# Mutations at the interface of a nanobody with an Alba-like domain

The starting design is a 118-residue nanobody (VHH) modelled against a DNA/RNA-binding protein Alba-like domain-containing protein from Blepharisma stoltei, possibly just one domain of it. All complexes are computed, so the binding outcomes drawn from them are predictions rather than measurements.

Target: MESEDNTIKVSAKSNPGSYIFEGKEKLKSKGSVAFHAIGGSIVNAVRASERLIDLGYATLTKFETSCIDEKDFNGQPRKVYKVVLQLARTPDFDSIYDEFEKKRATKN

Starting design: QVKLEESGGGLVQAGGSLRLSCAASGSDIDDFIVGWFRQAPGKEREFVADIDLAKDFTYYADSVKGRFTIYRDNYKNTVYLQMNSLKPEDTAVYYCNAFDLDYLEDYWGQGTQVTVSS

In silico complex, binder last:
Amino acid sequence: MESEDNTIKVSAKSNPGSYIFEGKEKLKSKGSVAFHAIGGSIVNAVRASERLIDLGYATLTKFETSCIDEKDFNGQPRKVYKVVLQLARTPDFDSIYDEFEKKRATKN
Amino acid sequence: QVKLEESGGGLVQAGGSLRLSCAASGSDIDDFIVGWFRQAPGKEREFVADIDLAKDFTYYADSVKGRFTIYRDNYKNTVYLQMNSLKPEDTAVYYCNAFDLDYLEDYWGQGTQVTVSS
């Protein structure tokens, strides 16, 4: 249950910022996050992961690729490429997270 | 509080051009990701294009690549979407979205209608 709950399925419908926030919260609550993305959403997963690393929250611990079978909306099979990007907290995560929460509190 | 005001929508014939503007107030957007989404009647909102202003990185949906260009004004707190070679399937309400990387919050504009007649 807990290890299964570190997954974020990434879509191309949202900007990468929403996945940065969700990823930060998964890192806080679970210690790690795994972005799963197929096809056109792969760029958003990479962008969210890079930003979490750049902001100091995480390091990349796993990068997996695969070619999987999916079904289109007509139920017909098609091949798509998939990535899984797994991140884990940095040693500095808690201090960076706490500074972020202080900023949000003083903004209001 | 960041507020976004879209403008530049309207009615245009197929093959024509429009430029949308997203003017931000309440904060400097230099560290934001700013972009455009669109929603046609009866469809889900879909990504069009964005620009990561801190990284100077642009990204486009496949359906608009080569026809649309997103860019910022160097002197204004504004992001533009130049839309060329417009098609009837581009008809939608276009929404500006700005994501603040310092506070991990996003803001949405009210939308501007783009209608492309055949």
């Amino acid at each position: 249950m807990e290890s299964e709950d570190n997954t974020i399925k990434v879509s191309a419908k949202s900007n990468p910022g929403s996945y940065i926030f969700e990823g930060k919260e998964k890192l806080k609550s679970k210690g790690s996050v795994a972005f799963h993305a197929i096809g056109g959403s792969i760029v958003n997963a990479v962008r969210a992961s890079e930003r979490l690393i750049d902001l100091g929250y995480a390091t990349l611990t796993k990068f997996e690729t695969s070619c999987i079978d999916e079904k289109d909306f007509n139920g017909q099979p098609r091949k798509v490429y998939k990535v899984v990007l797994q991140l884990a907290r940095t040693p500095d995560f808690d201090s960076i997270y706490d500074e972020f929460e202080k900023k949000r509190a003083t903004k209001n | 509080q960041v507020k976004l005001e879209e403008s530049g929508g309207g009615l245009v014939q197929a093959g024509g051009s429009l430029r949308l503007s997203c003017a931000a107030s309440g904060s400097d957007i230099d560290d934001f990701i700013v972009g455009w989404f669109r929603q046609a009647p009866g469809k889900e909102r879909e990504f069009v294009a964005d620009i990561d202003l801190a990284k100077d990185f642009t990204y486009y949906a496949d359906s608009v690549k080569g026809r649309f260009t997103i860019y910022r004004d160097n002197y204004k707190n504004t992001v533009y979407l130049q839309m060329n070679s417009l098609k009837p399937e581009d008809t939608a309400v276009y929404y500006c979205n700005a994501f603040d990387l310092d506070y991990l919050e996003d803001y949405w504009g009210q939308g501007t209608q783009v209608t492309v007649s055949s």

Numbering runs sequentially along each chain, without an antibody scheme. The nanobody's framework residues F37 and E44 meet the target's K13–N15 loop. In CDR2, D50, D52 and K55 form salt bridges with the target's R47, R51 and D54, respectively. CDR3 reaches from the target's N15 across I20, F21 and F100 to R104 and K107.

Each variant is built on and compared with the template, the best design so far. Mutations always refer to the binder.

## Y103A

In CDR3, Y103 rests against the target's K103 and K107. The Y103A variant shows greatly reduced predicted binding, and the template stays. No reliable bound arrangement emerges, perhaps because alanine offers little to this charged surface.

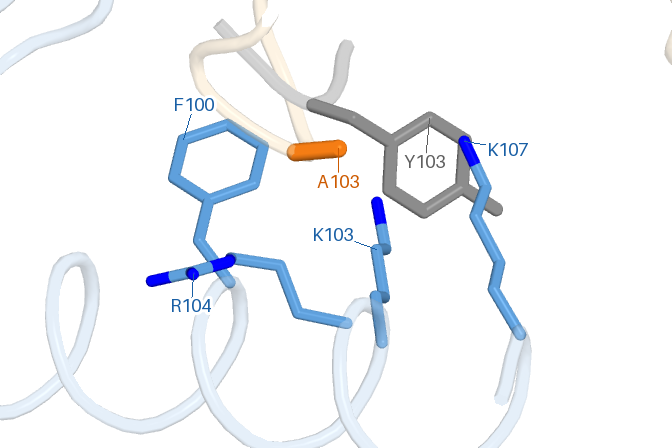
Y103A near target F100, K103, R104 and K107, with the old side chain gray, the new one orange and target residues blue. Throughout, dashed lines are the polar contacts of just the one model drawn; the description keeps to bonds found in a majority of the models.

## F99W

F99, in CDR3, lies against the target's G17. Due to F99W, the modelled interaction is reinforced, and this variant becomes the template. Tryptophan covers target N15, G17, S18 and F21 and hydrogen-bonds to N15, while the binder's L101 gains contact with target I20. Glycine leaves the helix surface open, which probably suits a broader ring.

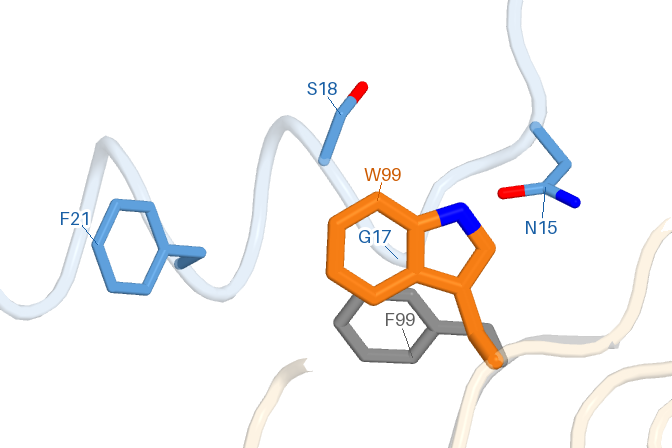
F99W with target N15, G17, S18 and F21.

## L104E

CDR3's L104 touches the target's I20, F21, K24 and F100. In the L104E variant, predicted recognition is about equal to that of the template, which is retained. Glutamate keeps contact with target F21 and F100 and forms salt bridges with K24 and R104, but approaches the acidic E25 and E101. Attraction and repulsion may roughly cancel.

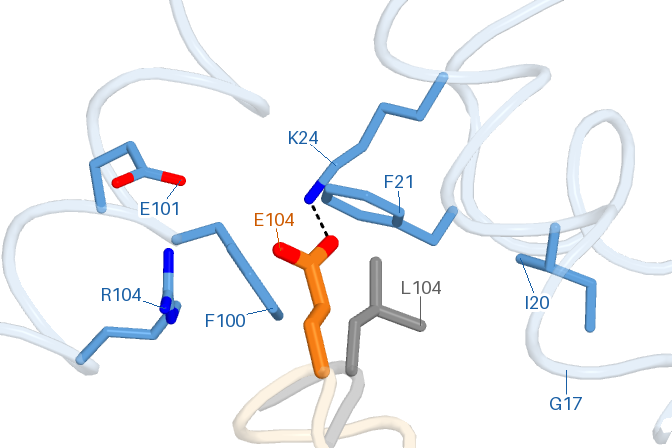
L104E with target I20, F21, K24, F100 and R104.

## Y103W

The template's Y103 contacts the target's K103, R104 and K107. Owing to Y103W, the modelled complex weakens, and the mutation is dropped. Tryptophan touches the same residues, so the contacts do not explain the loss.

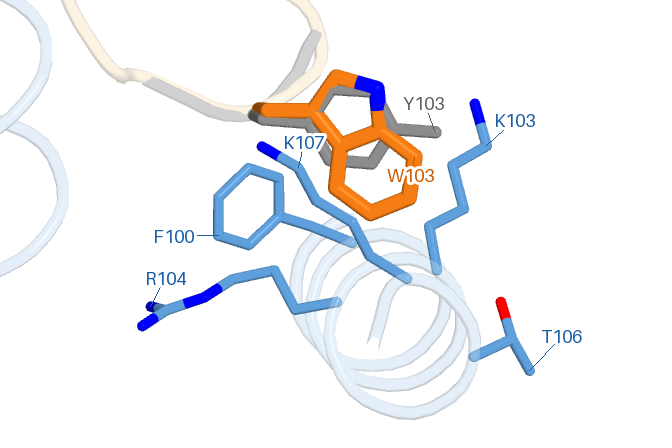
Y103W with target K103, R104 and K107.

## L101E

L101, in CDR3, sits against the target's I20 and R51. The L101E change seems to hurt predicted binding badly and is discarded. The model finds no convincing placement for the binder. Although glutamate could pair with arginine, a charge beside the nonpolar I20 may be too costly.

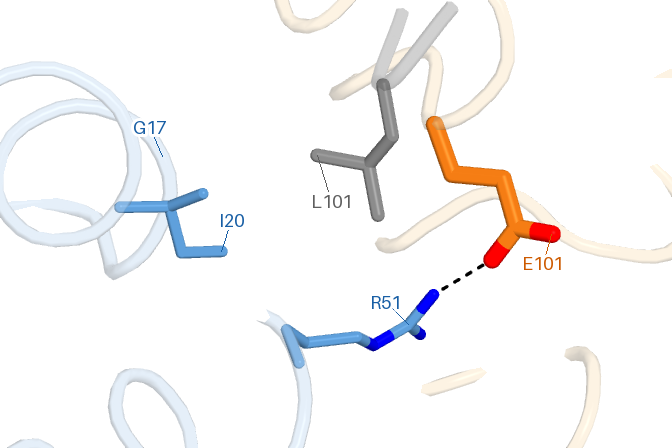
L101E near target G17, I20 and R51.

## N97P

At the base of CDR3, N97 hydrogen-bonds to the target's N15. Carrying N97P, the binder is predicted to bind far worse than the template, which stands. The docking becomes uncertain. Proline cannot make that side-chain bond and may also distort the backbone.

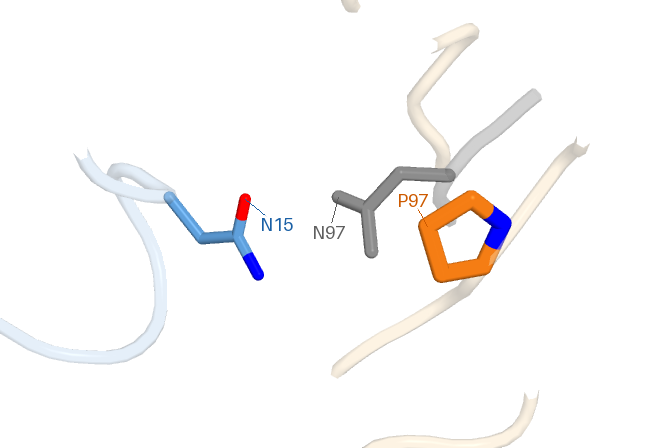
N97P near target N15.

## K55R and L104E

CDR2's K55 forms salt bridges with the target's E50 and D54 and lies against the like-charged R51, while L104 touches target I20, F21, K24 and F100. The K55R/L104E variant shows improved predicted binding and becomes the template.

Arginine keeps lysine's partners, and glutamate again pairs with target K24 and R104. The binder's I33 gains a backbone hydrogen bond to target N15 as W99 loses its own. Since L104E alone is about neutral, K55R probably contributes, by itself or in combination; its broad guanidinium group may span the acidic pair better.

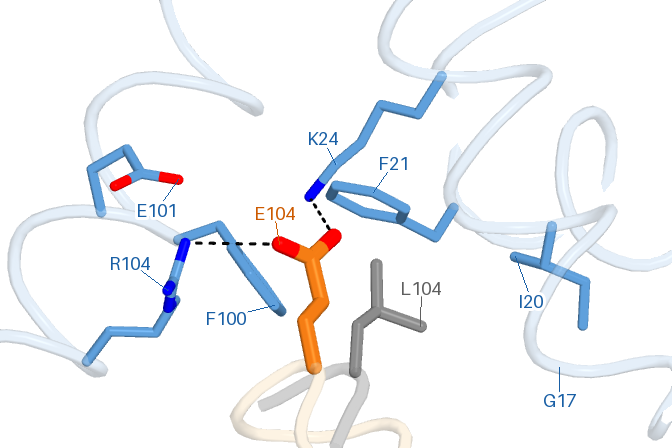
L104E with target F21, K24, F100, E101 and R104.

## F57I

In CDR2, F57 leans on the target's R47. Due to F57I, the predicted interaction is undermined, and phenylalanine stays. Isoleucine makes no lasting contact with the target, although that alone need not account for the decline.

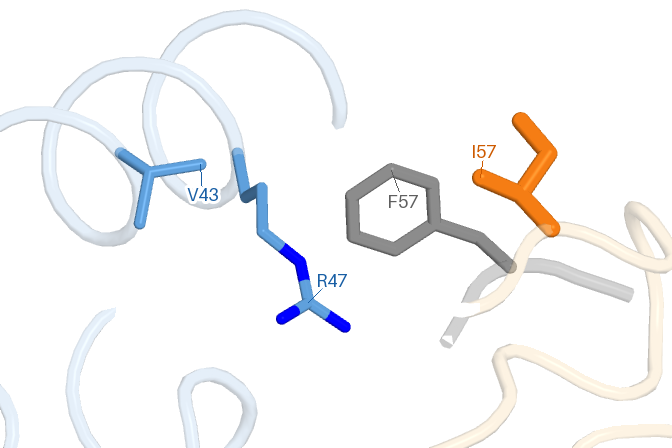
F57I near target V43 and R47.

## R55Y and E105D

R55 bridges the target's E50 and D54, and CDR3's E105 pairs with target K107. In the R55Y/E105D variant, predicted recognition is far poorer than in the template, so neither mutation is kept. Tyrosine touches target R51 and hydrogen-bonds to D54, while the shorter aspartate loses hold of the target. Both positions give up salt bridges, and this variant cannot apportion the loss.

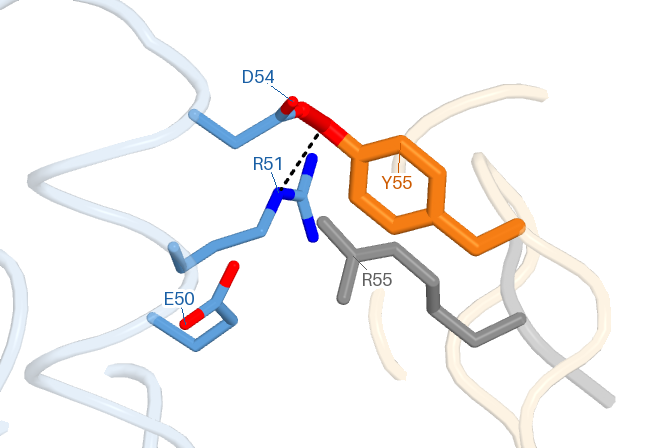
R55Y with target E50, R51 and D54.

## F57G and L101F

F57 contacts the target's R47, whereas L101 now only grazes target G17, I20, R51 and F100. With F57G and L101F, the modelled complex stays about as strong as before, and the template is unchanged. Glycine leaves target R47, which the binder's Y59 now contacts, and F101 settles against target I20 and R51. The mutations may offset each other, or each may matter little.

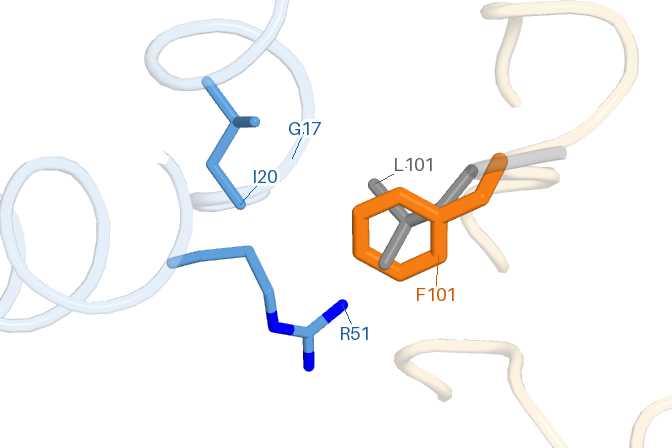
L101F with target G17, I20 and R51.

## R55Y

Here only R55, the partner of target E50 and D54, is replaced. The R55Y change seems to hurt severely in the prediction and is rejected. No dependable complex is modelled. Tyrosine is thus damaging without E105D, probably because the acidic pair favors a positive charge.

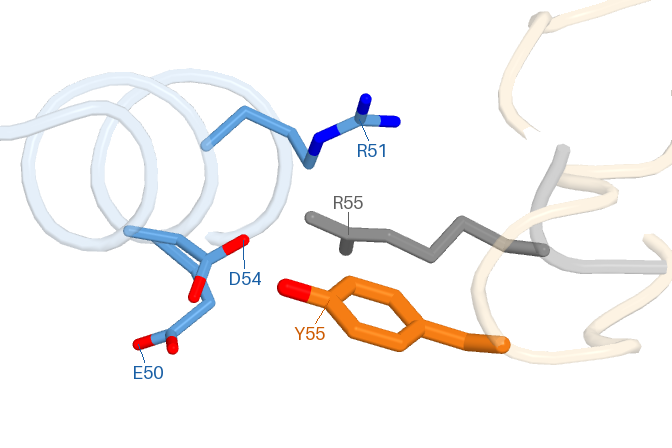
R55Y near target E50, R51 and D54.

## D50Y

CDR2's D50 forms a salt bridge with the target's R47. Carrying D50Y, the binder is expected to bind far worse than the template, so aspartate remains. Tyrosine contacts target P16 instead. The binder's D52 picks up R47, but this apparently fails to compensate for the lost charge or added bulk.

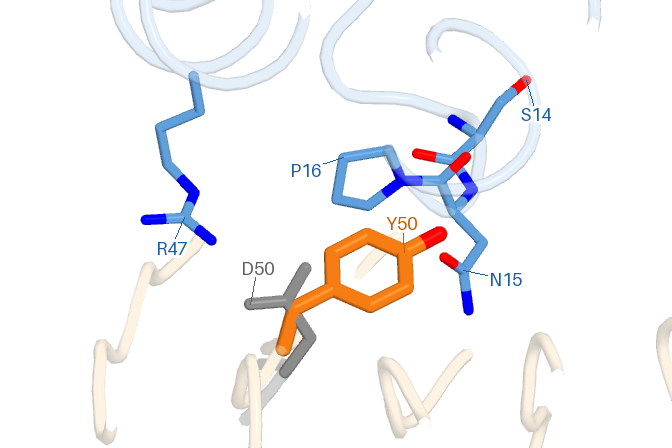
D50Y with target N15, P16 and R47.

## F57W and Y103W

F57 rests on the target's R47, while Y103 contacts target K103, R104 and K107, with a backbone hydrogen bond to R104. The F57W/Y103W variant shows sharply reduced predicted binding and is set aside. W57 merely brushes target E50, and W103 retains only K107. Y103W was unfavorable on an earlier template, but the share of each mutation here is unresolved.

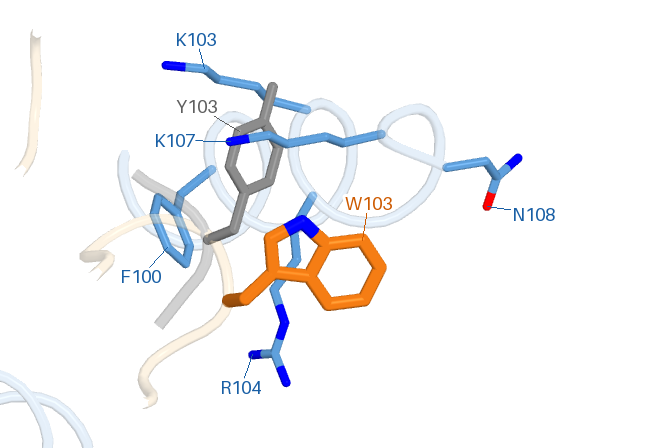
Y103W with target K103, R104 and K107.

## Y103T

Y103 still lies along the target's K103, R104 and K107. Due to Y103T, the predicted interaction is reinforced, giving a new template. Threonine only skims target R104, K107 and N108. The binder's D102 switches its salt bridge from target K103 to K107, which the binder's E105 releases.

The contacts do not readily explain the gain. Smallness alone seems insufficient, given alanine's result on the starting design; threonine's branched, polar side chain may better suit the loop's shape.

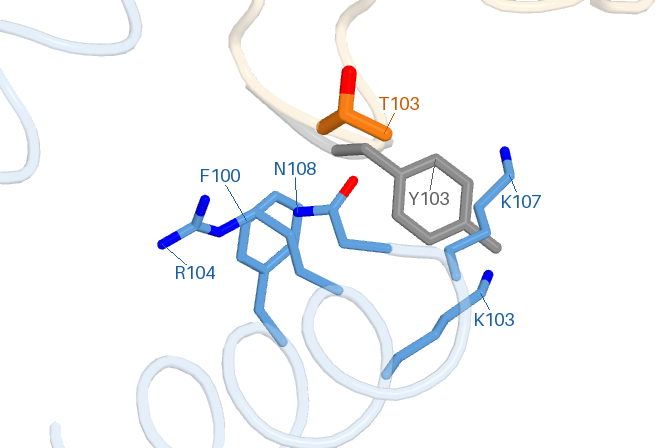
Y103T with target R104, K107 and N108.

## W99H

W99 covers the target's N15, G17, S18 and F21. In the W99H variant, predicted recognition is far poorer than in the template, and tryptophan is kept. The binder has no well-defined position. Histidine is smaller and more polar than tryptophan or phenylalanine and probably covers this patch poorly.

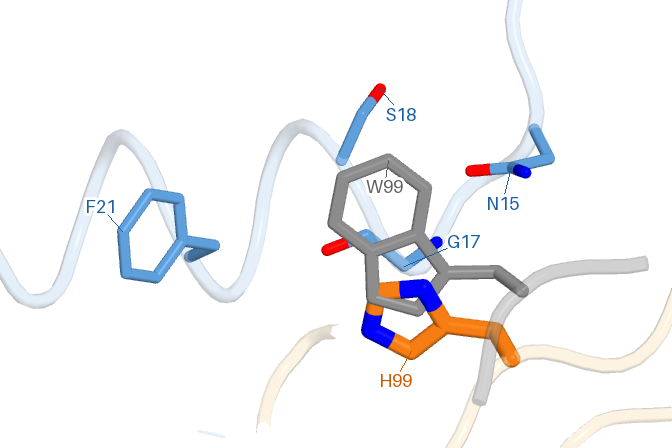
W99H near target N15, G17, S18 and F21.

## D106E

D106, in CDR3, has no persistent contact with the target. Owing to D106E, the modelled complex strengthens, and the mutation joins the template. The longer glutamate just reaches target N15, a contact too faint to explain the improvement.

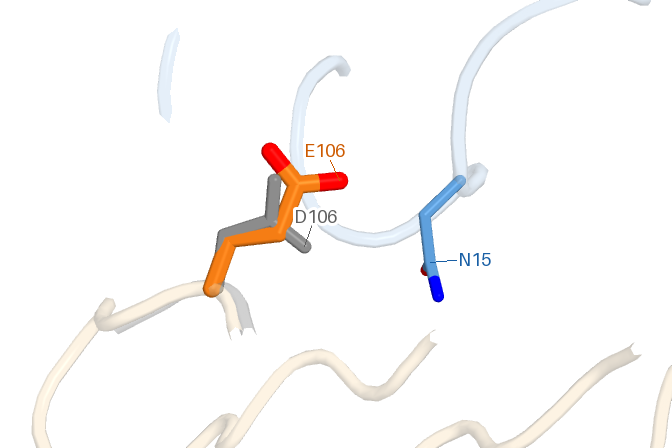
D106E near target N15.

## N97L

N97 retains its hydrogen bond to the target's N15. The N97L change seems to hurt predicted binding greatly and is not kept. No trustworthy binding mode is found. Leucine resembles asparagine in size but, like proline, lacks its amide, which suggests that the hydrogen bond matters.

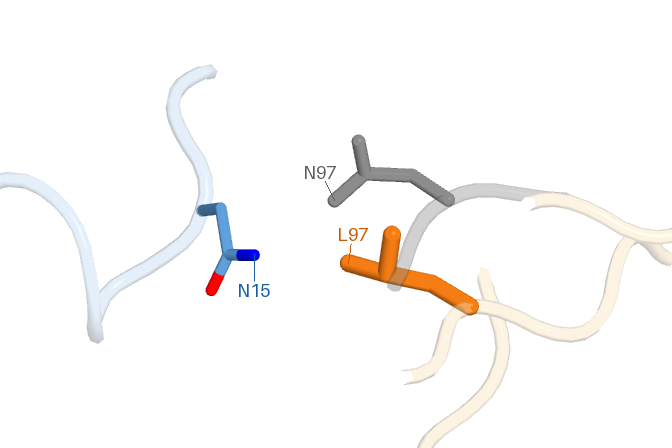
N97L near target N15.

## F57T

F57 continues to lie against the target's R47. Carrying F57T, the binder is predicted to bind much like the template, which remains in place. Threonine has no sustained target contact, so the ring appears dispensable here. Isoleucine loses the same contact yet fares worse on an earlier template, a difference the contacts leave unexplained.

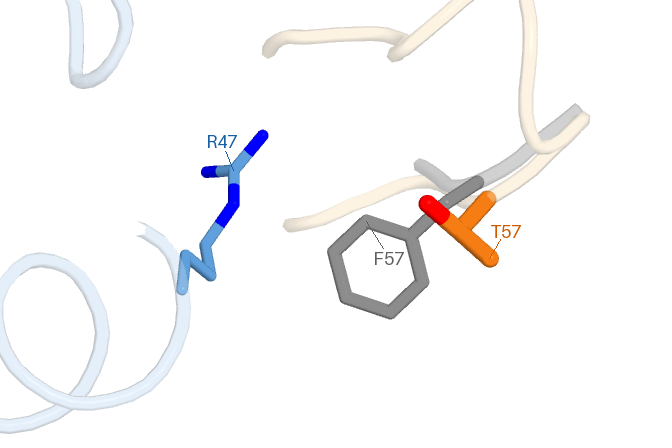
F57T near target R47.

## The final design and what the target favors

The best design carries K55R, F99W, Y103T, L104E and D106E. Its predicted binding is far better than that of the starting design, and its interface is modelled with confidence.

Final design: QVKLEESGGGLVQAGGSLRLSCAASGSDIDDFIVGWFRQAPGKEREFVADIDLARDFTYYADSVKGRFTIYRDNYKNTVYLQMNSLKPEDTAVYYCNAWDLDTEEEYWGQGTQVTVSS

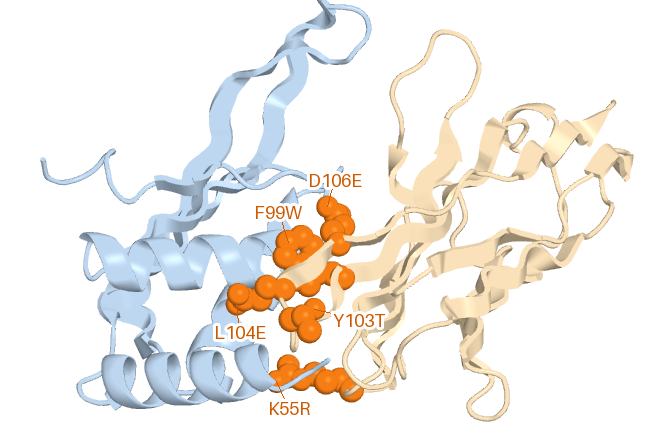
The final complex, with the target pale blue, the binder pale orange and side chains that differ from the start as orange spheres.

Around the target's N15 and G17, the predictions favor a hydrogen-bonding asparagine at binder position 97 and a broad tryptophan at 99. They also favor complementary charges in CDR2: aspartate at 50 for target R47, and arginine at 55 for target E50 and D54. The binder's E44 and D52 pair with target K13 and R51, but neither is tested by mutation.

In CDR3, position 101 appears to need a nonpolar side chain beside target I20, whereas 104 accepts leucine or a glutamate that reaches target K24 and R104. Threonine at 103 and glutamate at 106 are favored for less evident reasons. Position 57 tolerates phenylalanine or threonine.

The predictions argue against tyrosine at 50 or 55, isoleucine at 57, proline or leucine at 97, histidine at 99, glutamate at 101, and alanine or tryptophan at 103.